Interviewer: The target is a periplasmic protein from Campylobacter concisus: MNKIRFLVMLLFIVCSTYAKDINLTGFYKNEPCNISIEITKNTNKAKYFYKIVDNNQTKSQGYISSIKSNGEGEFYIKFKKIDGMYENGSIVIQNYGNSMNEYNHFEDCDSKYLKFDK

The starting nanobody is: QVQLQESGGGLVQAGGSLRLSCAVSGSVFGIPGAGWYRQAPGKQREFVASIDFGGSTKYRDSVKGRFTISRDNAKNTVYLQMNSLKPEDTAVYYCNAYAFPRGSSTVDEPYWGQGTQVTVSS

A model of the two together, with the target as the first chain:
Amino acid sequence: MNKIRFLVMLLFIVCSTYAKDINLTGFYKNEPCNISIEITKNTNKAKYFYKIVDNNQTKSQGYISSIKSNGEGEFYIKFKKIDGMYENGSIVIQNYGNSMNEYNHFEDCDSKYLKFDK
Amino acid sequence: QVQLQESGGGLVQAGGSLRLSCAVSGSVFGIPGAGWYRQAPGKQREFVASIDFGGSTKYRDSVKGRFTISRDNAKNTVYLQMNSLKPEDTAVYYCNAYAFPRGSSTVDEPYWGQGTQVTVSS
């Protein structure tokens, strides 16, 4: 009885710690499509600023509007209208949608999912 | 090398339930997009369900309300919960999923599994 309660409490603590300790700052690159994401943290706020550059031109920039943990070390991130997922030091972006929600964020890049590495 | 393996198929009476699993092996960054398709003898493969990057789902009209697609990125697994099964649901069910092969930063096409048989008796 007591061992089971203690184990469950430990699992909750570990999950909370990982969710609070994420650091998104850095420079992330997708080499095939020549796209980069630079994320910095405002010293006056607990908010991240991002800048996405597509072939040497700024595509999007601003404060990250949403960061949602799935509890497994993966974070869903919104760069305004661009959806991303952070895991293990990399960011993945969905470049284009489907027939019910059509969009294409990076027109010169034909891939559906793009992984950006430091 | 990325591979998909379906499981959980079998024989079930009409009105019953089955849960299909699709295990994705290899190096993946979660499962950003996945789907289920089915093919009955003598018919073309047809769409059943999909789940996109943000968790939005899409279903074939004939399965809406009965089938639920989900994923568990910690286990690299995609699921299809099938309730209120009907004889017309009988088919080989295939999963697909997007994944990044080793050394790749882009994915255009999903990987496909080999299929699992679902048979619904009346």

Designer: Every gain, loss or lack of change described here is a computational estimate, as is every structure; none is measured.

Interviewer: Numbering sequentially along each chain, the binder's Tyr98, in CDR3, packs against the target's Lys112 and Tyr113. What does Y98R do?

Designer: The calculation strongly disfavors it and finds no reliable binding pose. Arginine may put an unwelcome positive charge beside Lys112.

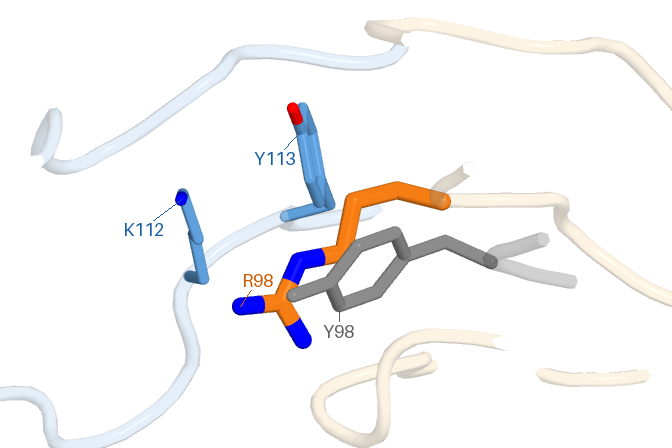
Y98R beside the target's Lys112 and Tyr113, with the old side chain gray, the new one orange and target residues blue. In every panel, a dashed line is a polar contact in that particular model; the text follows the consensus of the predictions, so the two can differ.

Interviewer: And P32L? The binder's Pro32, in CDR1, rests against the target's Tyr113.

Designer: The modelled interface improves, making this the best design so far. Leucine touches the same tyrosine, perhaps covering its ring better or freeing the loop's backbone.

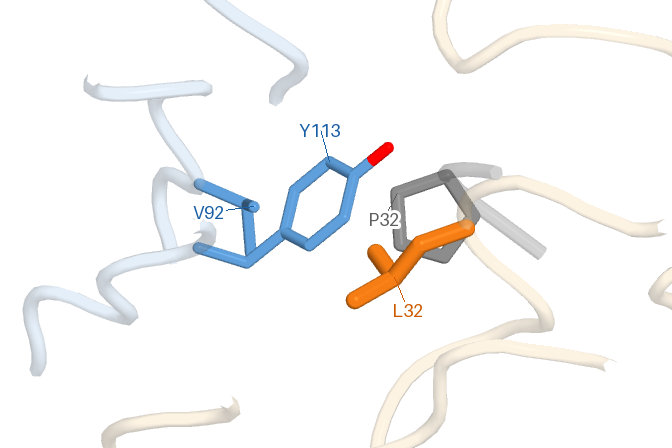
P32L near the target's Val92 and Tyr113.

Interviewer: With Leu32 kept, CDR1's Phe29 lies across the target's Met85, Glu87, Ser90, Val92 and Lys115. What about F29W?

Designer: Predicted binding is much weaker, with no dependable pose. The larger ring probably doesn't fit this patch.

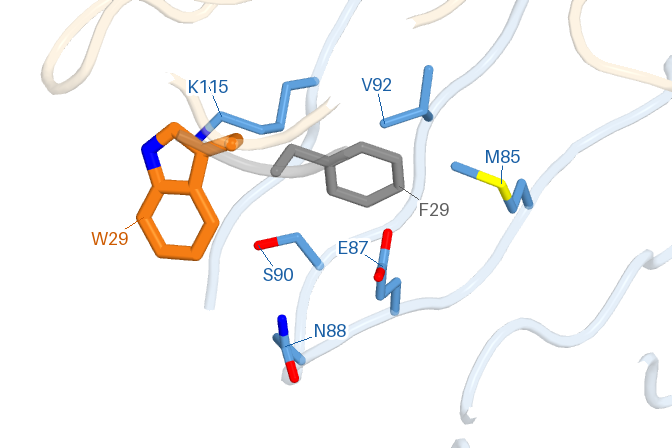
F29W among the target's Met85, Glu87, Asn88, Ser90, Val92 and Lys115.

Interviewer: In CDR3, Phe100 contacts the target's Val92, Tyr113, Leu114 and Lys115. How does F100D fare?

Designer: It is far less likely to bind, by the model, which cannot place it convincingly. Aspartate presumably sacrifices hydrophobic packing and partly buries a charge.

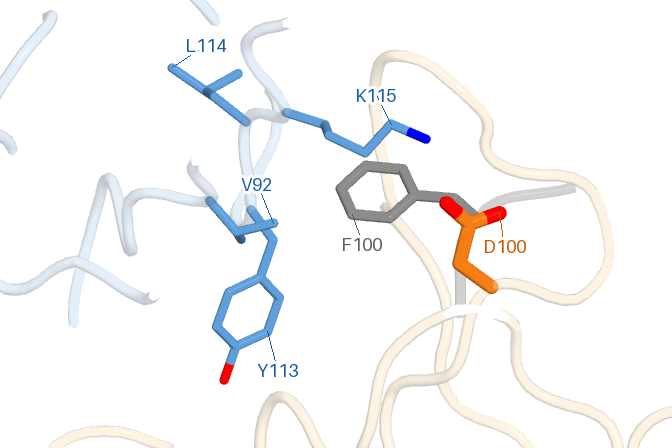
F100D with the target's Val92, Tyr113, Leu114 and Lys115.

Interviewer: Back at the binder's Leu32, against the target's Tyr113, what happens with L32F?

Designer: The modelled interface deteriorates sharply. Phenylalanine keeps Tyr113 and adds the target's Met85 and Val92, but the binder's Phe29 loses Met85, and its Ser105 shifts its packing from the target's Lys115 to the target's Pro32. The ring may crowd its neighbors.

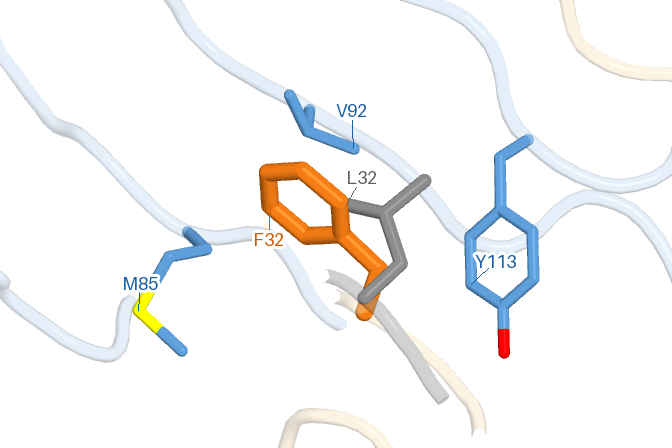
L32F facing the target's Met85, Val92 and Tyr113.

Interviewer: CDR1's Gly30 only grazes the target's Glu87. What does G30L bring?

Designer: Much weaker predicted binding, and no trustworthy pose. There may be no room for leucine, or the loop may need glycine's flexibility.

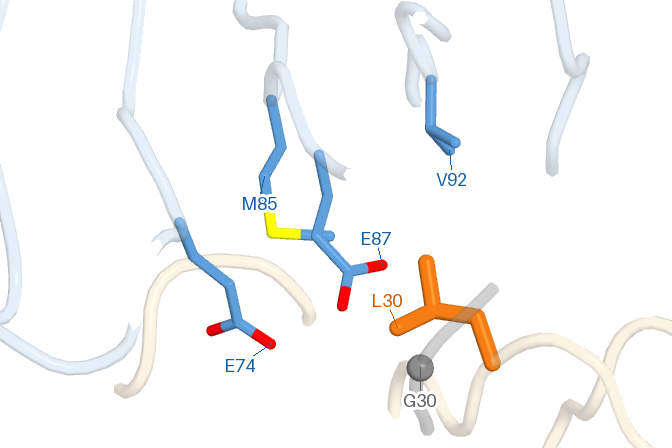
G30L near the target's Glu74, Met85, Glu87 and Val92.

Interviewer: What about T106K? Thr106, in CDR3, sits against the target's Pro32 and Ser111.

Designer: That variant is heavily disfavored by the calculation, and its placement is uncertain. A long, charged side chain seems ill-suited to a spot that compact threonine fills.

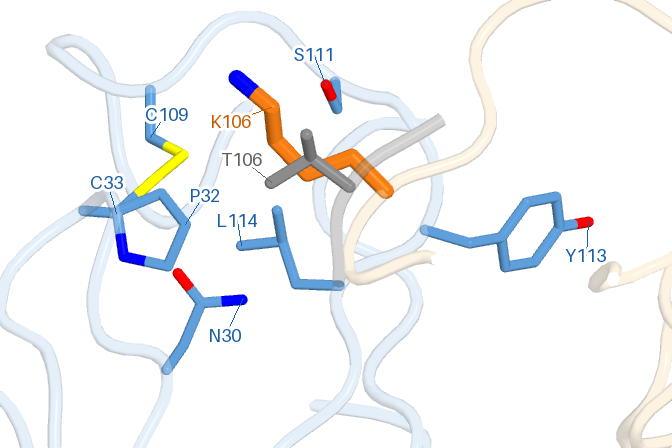
T106K amid the target's Asn30, Pro32, Cys33, Cys109, Ser111, Tyr113 and Leu114.

Interviewer: Next door, the binder's Ser105 makes backbone hydrogen bonds to the target's Asn30 and Lys115, and packs on that lysine. And S105N?

Designer: Predicted binding is weaker. Asparagine retains those contacts and adds hydrogen bonds to the target's Lys115 and Asp117, so the contacts don't explain the loss. Possibly the new bonds fail to repay the cost of displacing water.

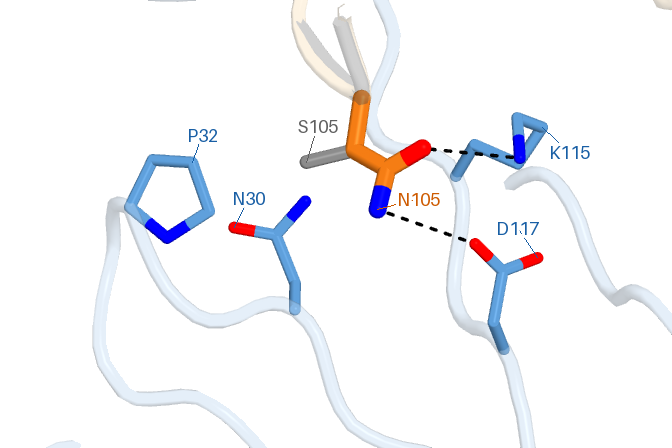
S105N with the target's Asn30, Pro32, Lys115 and Asp117.

Interviewer: Gly33, in CDR1, just brushes the target's Tyr113. How does G33E turn out?

Designer: The calculation favors it, and it joins Leu32 in the best design so far. Glutamate still hardly touches Tyr113, and the binder's Phe53 loses the target's Gly84 and Gln94, so this model offers no clear reason for the gain.

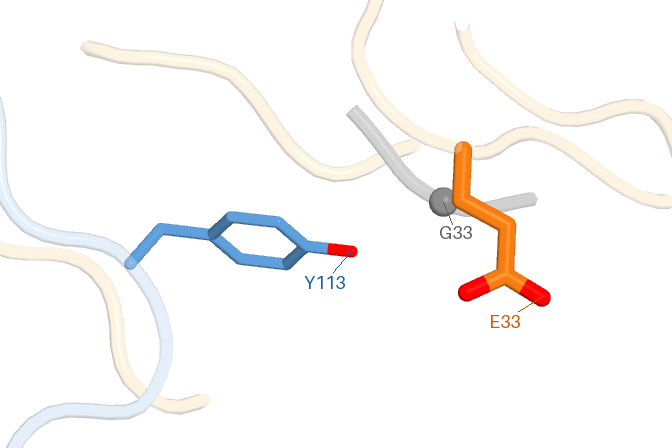
G33E beside the target's Tyr113.

Interviewer: CDR3's Asp108 packs against the target's Ser111 and hydrogen-bonds to it. What comes of D108E?

Designer: The modelled interface is about as good as before, so aspartate stays. Glutamate loses the bond and only skims the target's Tyr96, Asp110, Ser111 and Lys112, while the binder's Phe53 regains Gly84 and Gln94. That bond appears dispensable.

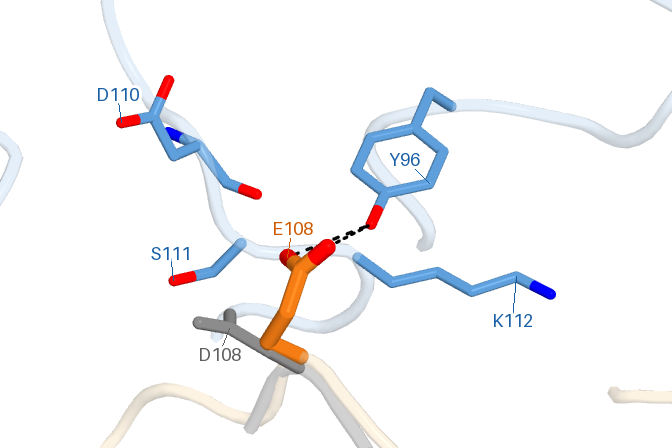
D108E near the target's Tyr96, Asp110, Ser111 and Lys112.

Interviewer: Returning to the binder's Tyr98, on the target's Lys112 and Tyr113, what about Y98F?

Designer: Predicted binding is essentially unchanged, and tyrosine remains. Phenylalanine packs on the same residues, suggesting that the ring matters more than the hydroxyl.

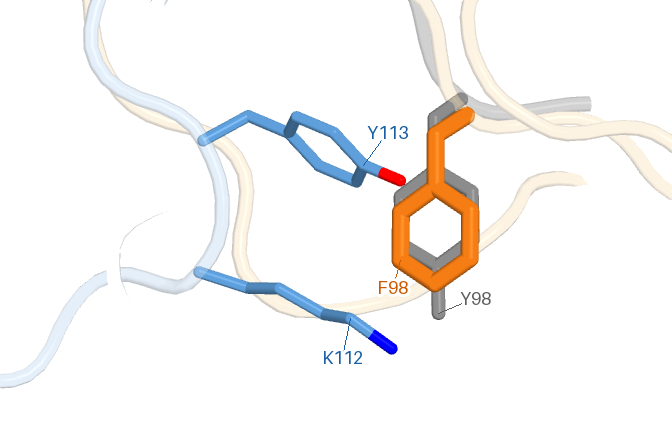
Y98F against the target's Lys112 and Tyr113.

Interviewer: And Y98K, replacing that same tyrosine?

Designer: By the model, it is much less likely to bind, and no credible pose emerges. Like arginine, lysine removes the ring and brings positive charge toward the target's Lys112; either could be responsible.

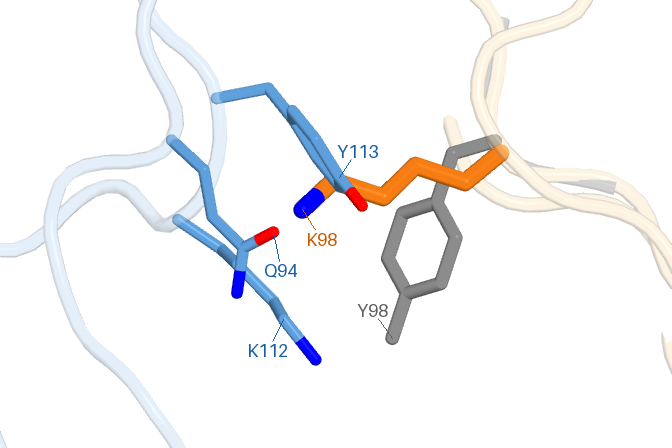
Y98K laid onto the earlier design's pose, with the target's Gln94, Lys112 and Tyr113.

Interviewer: What does F100Y do where the binder's Phe100 meets the target's Val92 and Tyr113 through Lys115?

Designer: The modelled interface deteriorates badly, leaving no reliable pose. Taken with the aspartate result, this suggests a snug hydrophobic site that cannot accommodate even an added hydroxyl.

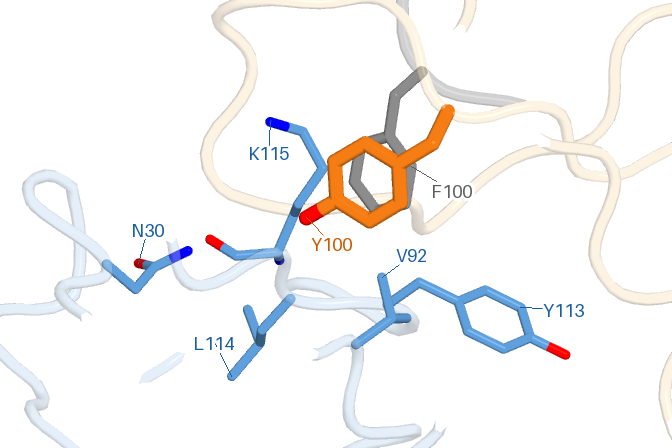
F100Y laid onto the earlier design's pose, with the target's Asn30, Val92, Tyr113, Leu114 and Lys115.

Interviewer: CDR2's Phe53 here packs on the target's Asn70, Tyr76 and Met85, with a backbone hydrogen bond to Asn70. What about F53Y?

Designer: The calculation has no real preference, so phenylalanine stays. Tyrosine gives up the Asn70 packing, keeps the rest and hydrogen-bonds to the target's Glu87. This site seems to have room for a hydroxyl.

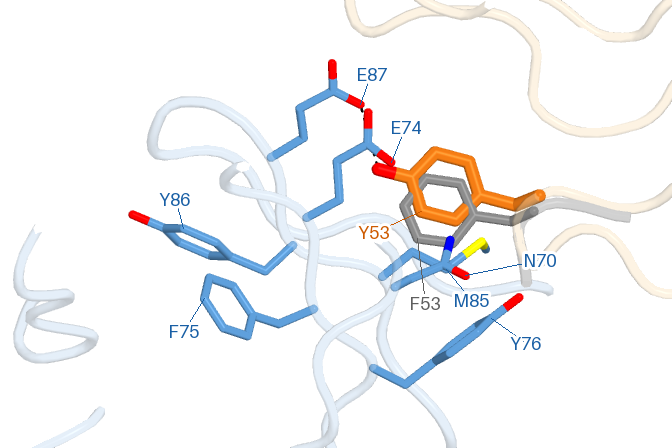
F53Y with the target's Asn70, Glu74, Phe75, Tyr76, Met85, Tyr86 and Glu87.

Interviewer: Ser104, in CDR3, makes only glancing contact with the target's Lys115. How does S104D do?

Designer: Predicted binding is far weaker. Aspartate remains at the fringe of Lys115 without forming a salt bridge, while the binder's Phe53 picks up the target's Asp83, Gly84 and Gln94. These contacts don't account for the drop.

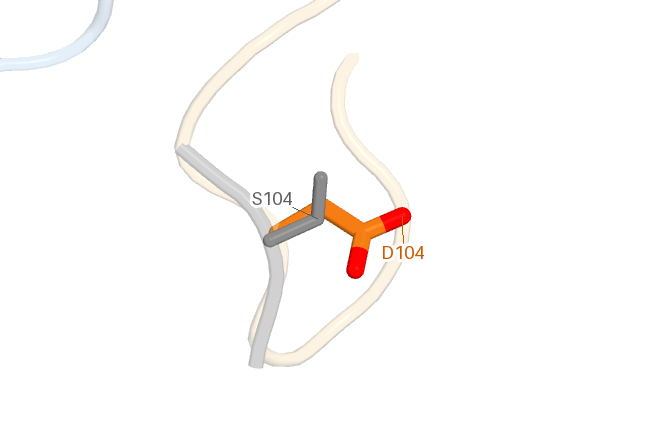
S104D, with no target residue close enough to be drawn.

Interviewer: CDR2's Gly55 scarcely reaches the target's Asn70. What happens with G55R?

Designer: The modelled interface improves, and the mutation is kept. Arginine forms a salt bridge with the target's Glu74, as does the binder's framework Arg71, while its Asn73 loses contact there. The binder's Phe53 and Val107 also gain packing on the target's Gln94 and Tyr113, respectively. Charge pairing is the likely benefit.

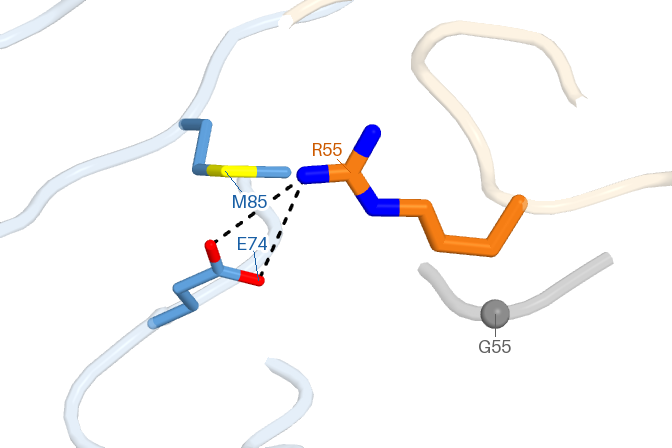
G55R near the target's Glu74 and Met85.

Interviewer: Which design is best overall?

Designer: The one carrying P32L, G33E and G55R, with a confidently modelled interface and much stronger predicted binding than the start: QVQLQESGGGLVQAGGSLRLSCAVSGSVFGILEAGWYRQAPGKQREFVASIDFGRSTKYRDSVKGRFTISRDNAKNTVYLQMNSLKPEDTAVYYCNAYAFPRGSSTVDEPYWGQGTQVTVSS

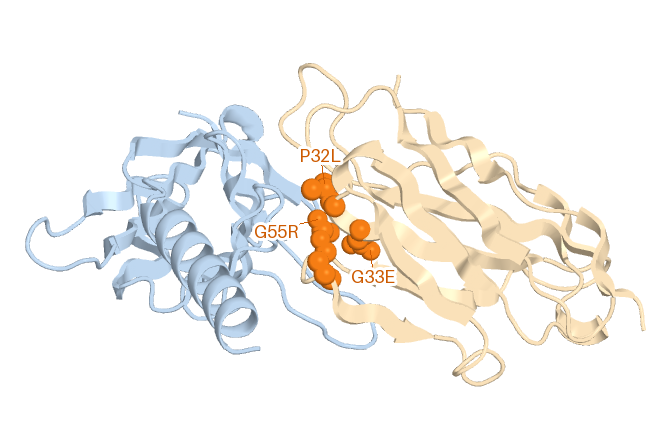
The final complex, target pale blue and binder pale orange, with side chains that differ from the start as orange spheres.

Interviewer: What does this target want from a binder?

Designer: The predictions favor hydrophobic packing around the target's Met85, Val92 and Tyr113. On the binder, that means phenylalanine at 29 and 100, mid-sized leucine at 32, and phenylalanine or tyrosine at 53 and 98. In CDR3, Ser105 and Val107 make backbone hydrogen bonds along the target's Lys112 to Lys115 strand.

They also favor well-placed charges: the binder's Arg55 and Arg71 pair with the target's Glu74. In the final model, the binder's Glu33 forms a salt bridge with the target's Lys112 and hydrogen-bonds to Tyr113, which may explain its earlier gain. Position 108 accepts either acidic residue.

They argue against extra bulk at binder positions 29, 30 and 32, positive charge at 98 or 106, polar groups at 100, aspartate at 104 and asparagine at 105. Added contacts alone don't guarantee stronger predicted binding.